Client: What surface of the target does the binder cover?

Consultant: A patch of loops on a bacterial NADH:ubiquinone oxidoreductase intermediate-associated protein 30 domain-containing protein. All structures and outcomes here are computed, and no experiment backs them.

Client: The target reads: MHTKYNLLLLFLSISMPMNILSNISNNPSNWYVVTDQVMGGKSELKVGIDDGVFNLSGYVTTENNGGFVRLAHSPKNVDKEVKGIRFMAKGNNETYEVHVTMQGLRMPPWAYHSSTFDVNSEWKMFEINFSDFEKKSGVSPKLRPNNIRDISFAGYGRDFDVDLQVKEISFY

The starting binder, 83 residues long, reads: QKYYDEVIELVEEFAKENGLSESKKQELKEFLKYLIIQEYGDDDIDLSEEIFKKALEKIETKEELKKFANEVLNEYLKFLLMQ

Predicted structure:
Amino acid sequence: MHTKYNLLLLFLSISMPMNILSNISNNPSNWYVVTDQVMGGKSELKVGIDDGVFNLSGYVTTENNGGFVRLAHSPKNVDKEVKGIRFMAKGNNETYEVHVTMQGLRMPPWAYHSSTFDVNSEWKMFEINFSDFEKKSGVSPKLRPNNIRDISFAGYGRDFDVDLQVKEISFY
Amino acid sequence: QKYYDEVIELVEEFAKENGLSESKKQELKEFLKYLIIQEYGDDDIDLSEEIFKKALEKIETKEELKKFANEVLNEYLKFLLMQ
Repeated sequence: MHTKYNLLLLFLSISMPMNILSNISNNPSNWYVVTDQVMGGKSELKVGIDDGVFNLSGYVTTENNGGFVRLAHSPKNVDKEVKGIRFMAKGNNETYEVHVTMQGLRMPPWAYHSSTFDVNSEWKMFEINFSDFEKKSGVSPKLRPNNIRDISFAGYGRDFDVDLQVKEISFY
Repeated sequence: QKYYDEVIELVEEFAKENGLSESKKQELKEFLKYLIIQEYGDDDIDLSEEIFKKALEKIETKEELKKFANEVLNEYLKFLLMQ
């Protein structure tokens, strides 16, 4: 009698999509630093990576028409159903920003979307829906998750010291 | 085709008013078309004339088109002047 094997077929019909809550804080070579030094600014950023934690240290200065540091990532194959970005962060009681840029034609440098987040010395979870991002300019292309060129953590727009730790970065 | 000629005319008028070269006018036209596709288009976002025409069908009024186009054209002019 061969009735024992009917249960195995039921388990093969169950699958869970794993990519909905994908973690993007993984390989450090997939992240890059950009500062206003590319346009003659004086801001500096050092990024260390320890046990999956990005450690951002440096400073932002508006000297020489500068005023930014960024840790950026160019994600691949982001699903259009992705709702936003989730991460853990702590730091020096400052306001930082998440910037999102869209793929396409040569764009003005102000053609992005942004959202702010406030850190303190304790780890906090941030969950920012793409619908809550602010269009920085009237020429910022519509934020479409499947058309993202890069996403970044930024110190921006004023003089301050950067002391930010970020981990467990994912789309949701 | 709905609003197609209006887009072309808006770019022509804007380029004339601002003394833009033919190459800058063509750049402006491509930029406006791209942003119309991004704002009004479906999930397939390329610069084909078919996709652009489908995006234009989503614009409800000529006033909506003019408002969007003027914002885009003026912001892009700022970019051109900074170079």

How do they meet?

Consultant: The binder's second and fourth helices, plus a loop, lie against target residues Gln103 to Trp110 and Lys135 to Arg144, where greasy side chains mix with positive charges. Each round edits the best design so far, the parent sequence.

Client: What is the expected outcome of Leu35→Ala with Asp43→Phe?

Consultant: Likely impaired, with no reliable pose. Leu35 rests on the target's Val139 and Pro141, and Asp43 forms a salt bridge with its Lys80. Less bulk or the missing charge could be responsible.

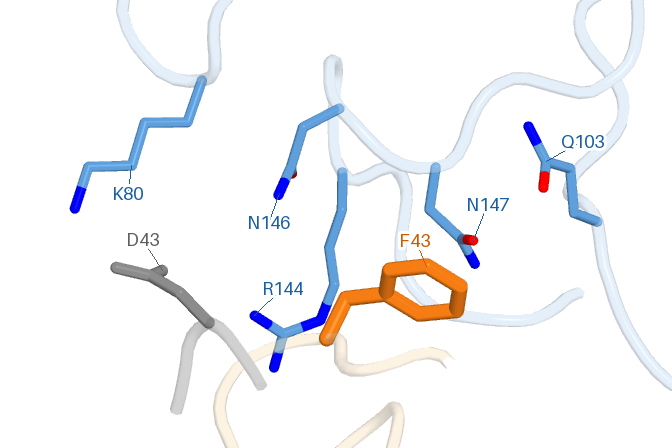
Asp43→Phe, overlaid on the parent's pose near Lys80 and Arg144, with the old side chain gray, the new orange and target residues blue. In every panel, a dashed line is a polar contact in that particular model; the text goes by what most predictions agree on, which may be fewer bonds.

Client: Does Tyr76→Phe give the target a stronger partner?

Consultant: No, a predicted equivalent. This fourth-helix tyrosine only grazes the target's Arg106 and Val139, and phenylalanine grazes just Val139. The hydroxyl seems dispensable in this pose.

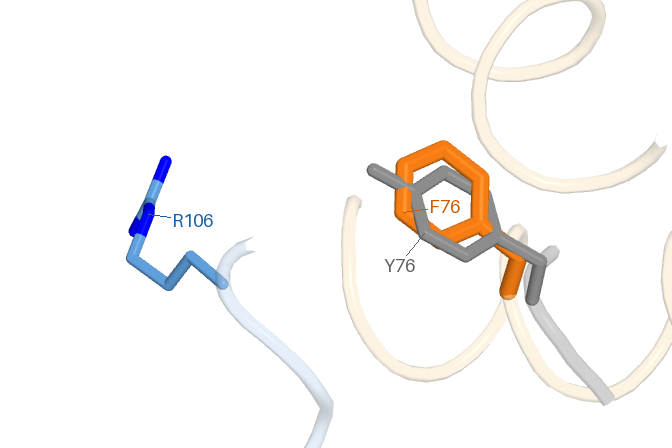
Tyr76→Phe beside target Arg106.

Client: Does Glu30→Ile improve, impair or maintain binding?

Consultant: It likely maintains it. Both side chains merely brush the target's Leu105 from the second helix, so a greasier one probably has little to bury.

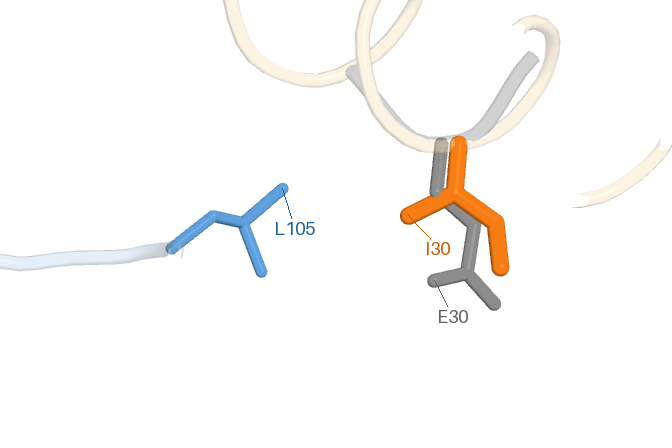
Glu30→Ile beside target Leu105.

Client: What is expected of Tyr34→Ile?

Consultant: Likely weaker binding than the parent sequence. Tyr34 hydrogen-bonds to the backbone of the target's Gln103 and lies against Gly104 and Leu105. Isoleucine yields no dependable pose, perhaps for want of the ring's reach and flat face.

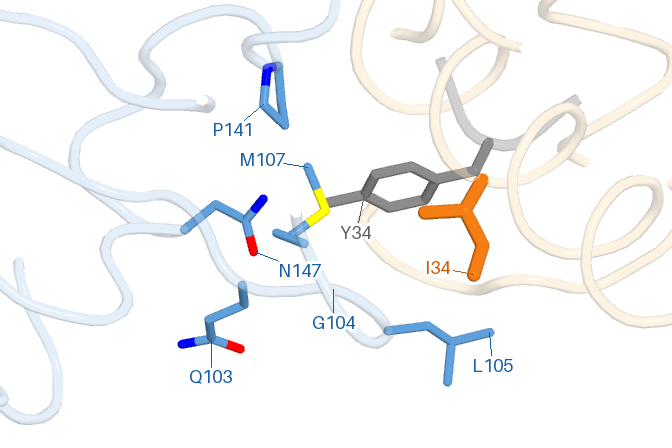
Tyr34→Ile near target Gln103, Gly104 and Leu105.

Client: Do Val11→Thr and Met82→Leu make a stronger partner?

Consultant: No, a comparable one in the predictions. Position 11, in the first helix, has no lasting target contact either way. Near the binder's end, leucine takes over methionine's packing against the target's Trp110.

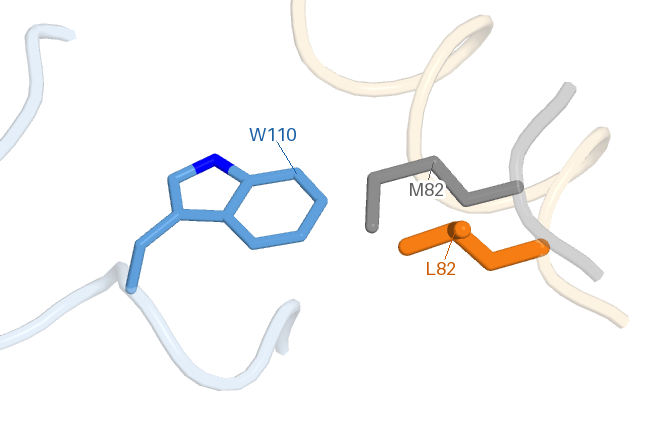
Met82→Leu beside target Trp110.

Client: Estimate the effect of Met82→Glu.

Consultant: It likely improves binding, and becomes the parent sequence. Glutamate still leans on the target's Trp110. Elsewhere, binder Tyr76 gains a hydrogen bond to the target's Arg106 backbone and contact with Pro108, and binder Glu27 packs against Arg106, while binder Tyr34 and Val72 each lose a contact. The benefit may be indirect.

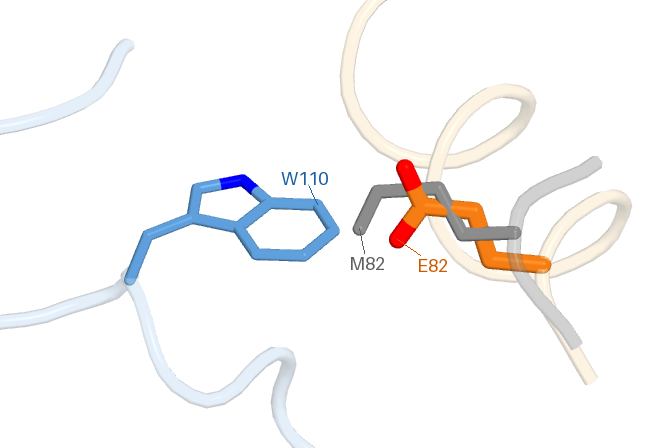
Met82→Glu beside target Trp110.

Client: How should Leu35→Ile compare with the parent sequence?

Consultant: Binding is likely impaired. Leucine touches the target's Val139 and Pro141, but isoleucine keeps only Pro141. Branching nearer the backbone seems to fit this greasy spot less well.

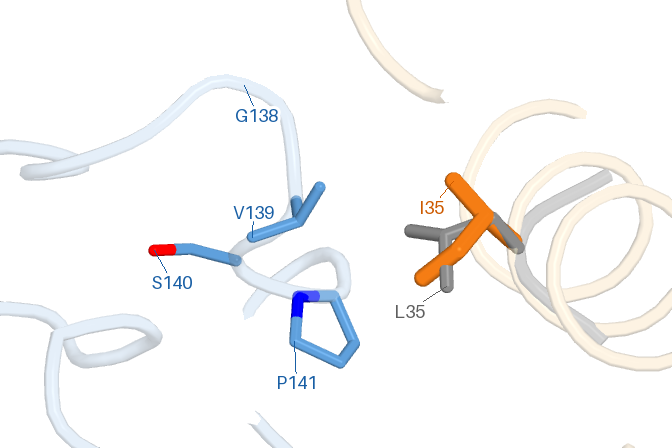
Leu35→Ile near target Val139 and Pro141.

Client: Does Tyr34→Thr make a stronger partner?

Consultant: No, a much weaker one is predicted. Here Tyr34 hydrogen-bonds to the target's Gln103 backbone and Asn147, and sits against Gly104 and Pro141. Threonine holds none of these, presumably being too short despite its hydroxyl.

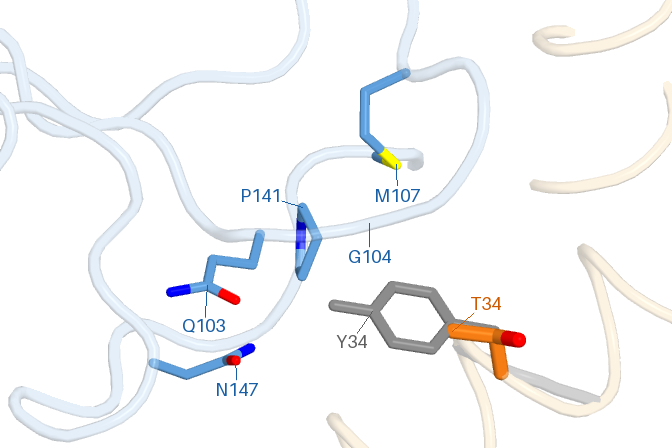
Tyr34→Thr near target Gln103, Gly104, Pro141 and Asn147.

Client: What is your estimate for Gln38→Asn with Phe68→Tyr?

Consultant: They likely impair binding severely. The shorter amide at 38 keeps the target's Pro141 and Arg144, but trades a hydrogen bond with Asn147 for one with the Lys142 backbone. Neither ring at 68 steadily touches the target. This round alone cannot divide the blame.

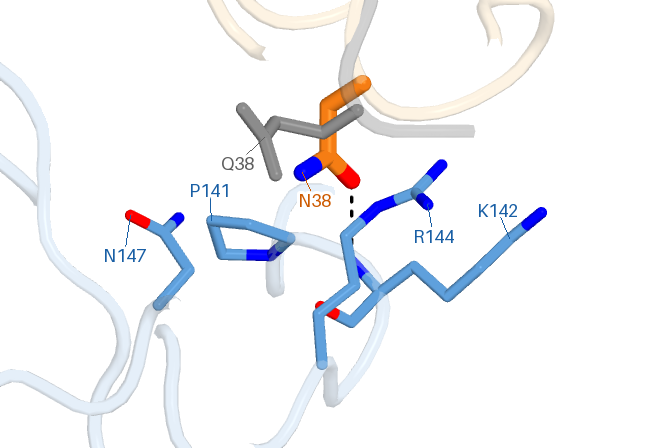
Gln38→Asn near target Pro141, Lys142, Arg144 and Asn147.

Client: What outcome is expected for Phe79→His?

Consultant: Likely far weaker binding, with no trustworthy pose. From the fourth helix, Phe79 covers the target's whole stretch from Arg106 to Trp110. A smaller, polar ring probably suits that largely hydrophobic, proline-rich surface poorly.

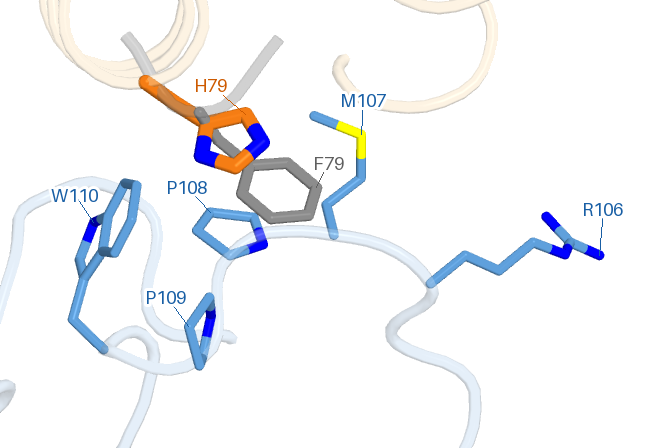
Phe79→His near target Arg106 to Trp110.

Client: Does Gln38→Asn alone give a stronger partner?

Consultant: No, a weaker one is expected. It again swaps the target's Asn147 for Lys142, suggesting that glutamine's extra length places the amide better. The drop is smaller than with Phe68→Tyr included, so that edit probably adds a cost of its own.

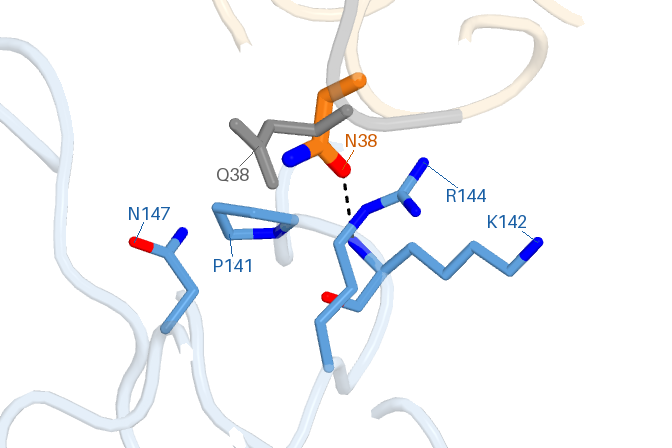
Gln38→Asn near target Pro141, Lys142, Arg144 and Asn147.

Client: Does Glu30→Lys improve, impair or maintain binding?

Consultant: It likely impairs it. Lysine reaches the target's Leu105, which glutamate does not steadily touch here, but binder Glu27 loses its packing against the target's Arg106. Added positive charge may be unwelcome near that arginine.

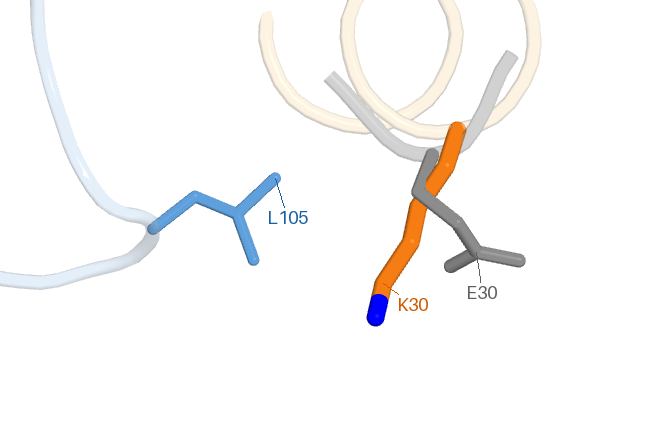
Glu30→Lys beside target Leu105.

Client: What is expected of Tyr34→Trp with Gly41→Asn?

Consultant: Likely much improved binding, and both enter the parent sequence. Tryptophan gives up tyrosine's hydrogen bonds, keeps the target's Gly104 and Pro141, and adds Leu105 and Met107. Binder Phe31 also gains Leu105. In the loop, Asn41 retains glycine's backbone hydrogen bond to the target's Arg144. Broader hydrophobic cover is a plausible cause, but neither edit is tested alone.

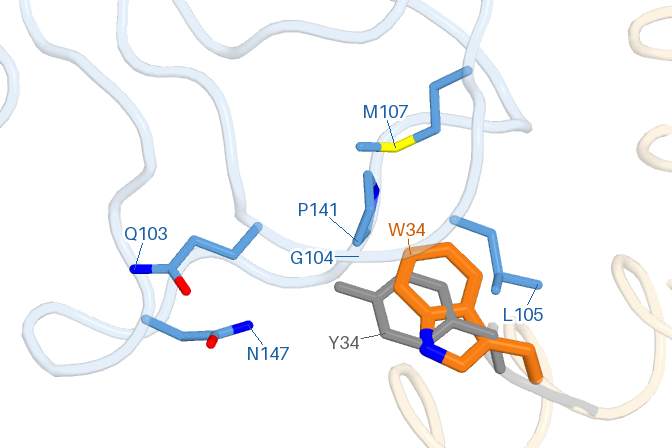
Tyr34→Trp near target Gly104, Leu105, Met107 and Pro141.

Client: Does Val72→Met make a stronger partner?

Consultant: No, it is modelled as far weaker. Valine touches the target's Val139 from the fourth helix, and methionine adds Gly138. However, binder Glu71 loses Gly138 and binder Phe31 loses the target's Leu105, so the longer chain may crowd the interface.

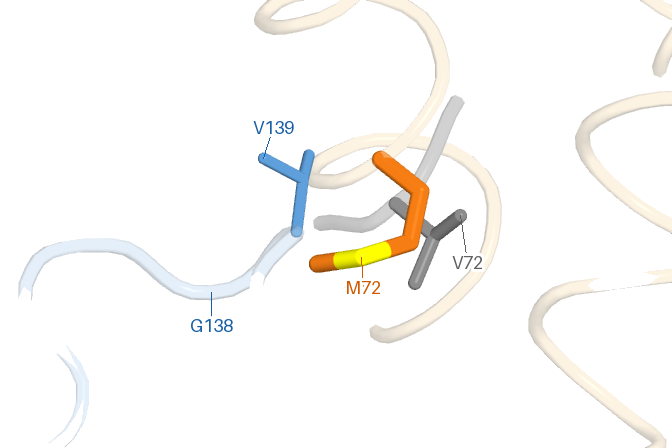
Val72→Met near target Gly138 and Val139.

Client: Estimate the effect of Glu82→Met.

Consultant: It likely improves binding, so methionine returns to the parent sequence. Both residues lie against the target's Trp110, and the contacts do not explain the gain. Since the opposite edit helped earlier, the preference may depend on the rest of the binder.

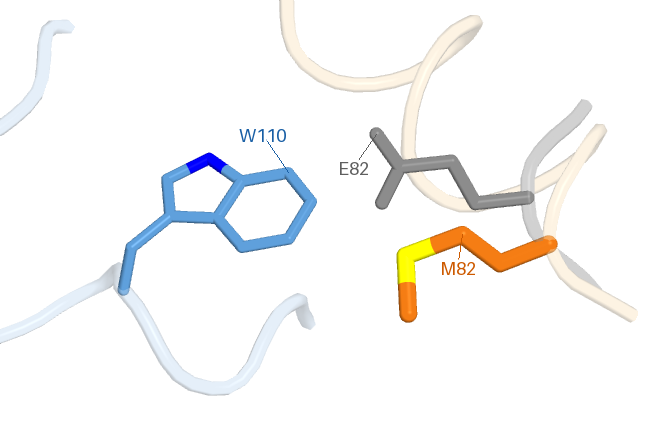
Glu82→Met beside target Trp110.

Client: How should Glu30→Asp with Phe79→Asn fare?

Consultant: Binding is likely greatly impaired. Aspartate drops the contact Glu30 now makes with the target's Leu105, and Asn79 keeps only Pro108 and Trp110 from phenylalanine's stretch. Binder Glu27 also loses its salt bridge to the target's Arg106. Losing the ring fits the histidine result, though either edit could contribute.

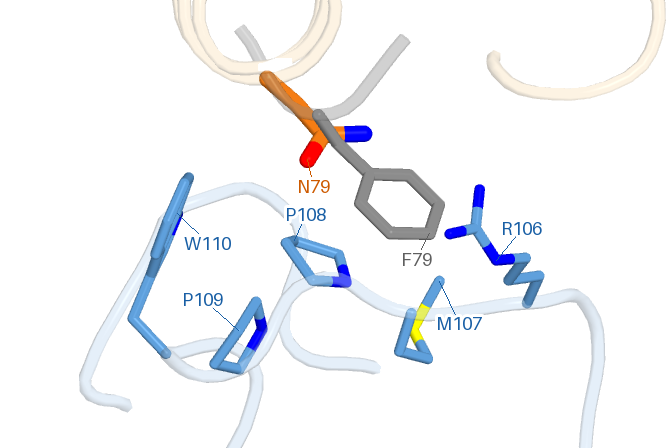
Phe79→Asn near target Arg106 to Trp110.

Client: Do Gln38→Glu and Phe79→Trp give a stronger partner?

Consultant: No, the prediction is much weaker. Glu38 adds a salt bridge to the target's Arg144, but Trp79 misses Pro109, and binder Tyr76 loses the target's Arg106 and Pro108. The larger ring may disturb its neighbours, although the two edits cannot be separated.

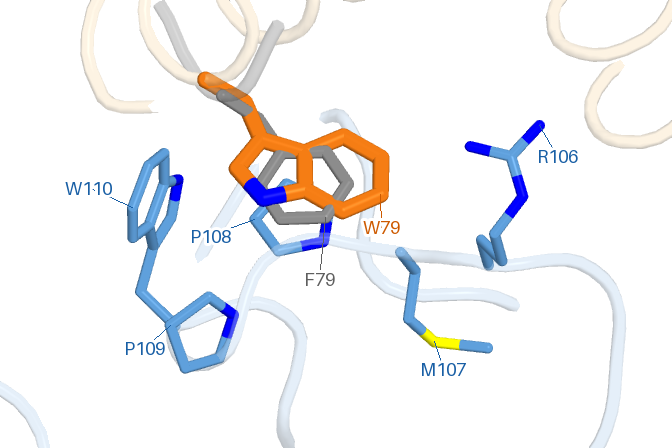
Phe79→Trp near target Arg106 to Trp110.

Client: Does Ile37→Lys improve, impair or maintain binding?

Consultant: It likely impairs it. Both residues only skim the target's Arg144 from the second helix, and binder Asp42 even gains a salt bridge to the target's Lys142. The contacts leave this unexplained, though repulsion from the arginine is possible.

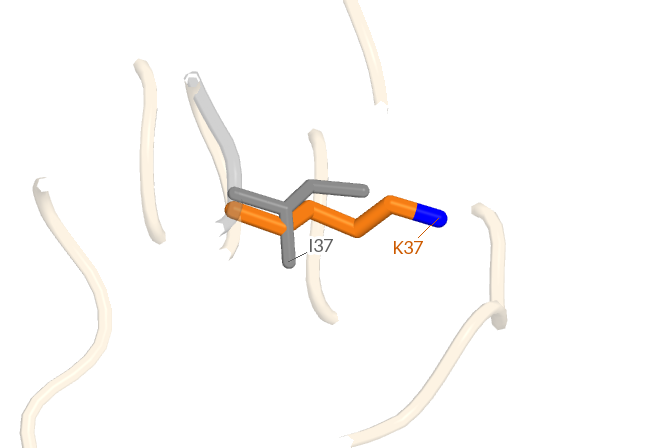
Ile37→Lys, with no target residue close enough to be drawn.

Client: Which design comes out best?

Consultant: The one carrying Tyr34→Trp and Gly41→Asn, with Met82 restored. It has a confident modelled interface and is predicted to bind far better than the start.

Its sequence is: QKYYDEVIELVEEFAKENGLSESKKQELKEFLKWLIIQEYNDDDIDLSEEIFKKALEKIETKEELKKFANEVLNEYLKFLLMQ

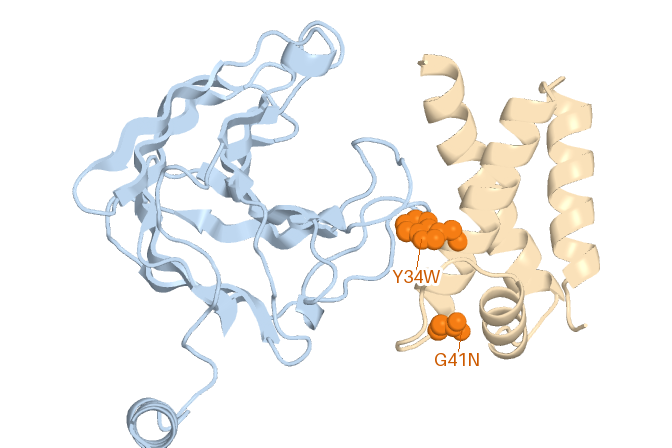
The final complex, with the target pale blue, the binder pale orange and side chains that differ from the start as orange spheres.

Client: What does this target want from a binder?

Consultant: The predictions favor two aromatic anchors. One is a large ring at binder position 34, with tryptophan in the best design covering the target's Gly104, Leu105, Met107 and Pro141. The other is phenylalanine at 79, across the target's Arg106 to Trp110. Binder Phe31, Leu35 and a compact Val72 line the hydrophobic surface around the target's Val139, and glutamine is preferred to asparagine at 38.

Around that core, binder Glu27 and Glu39 pair with the target's Arg106 and Lys135, and the backbone of binder residues 38, 41 and 42 holds its Arg144, although those two salt bridges are never tested by direct edits. Position 82 accepts several side chains against the target's Trp110.

The predictions disfavor small residues at 34, polar ones at 79, isoleucine at 35, methionine at 72, and lysine at 30 or 37. An extra contact or salt bridge is no guarantee of gain, especially when neighbouring contacts are lost.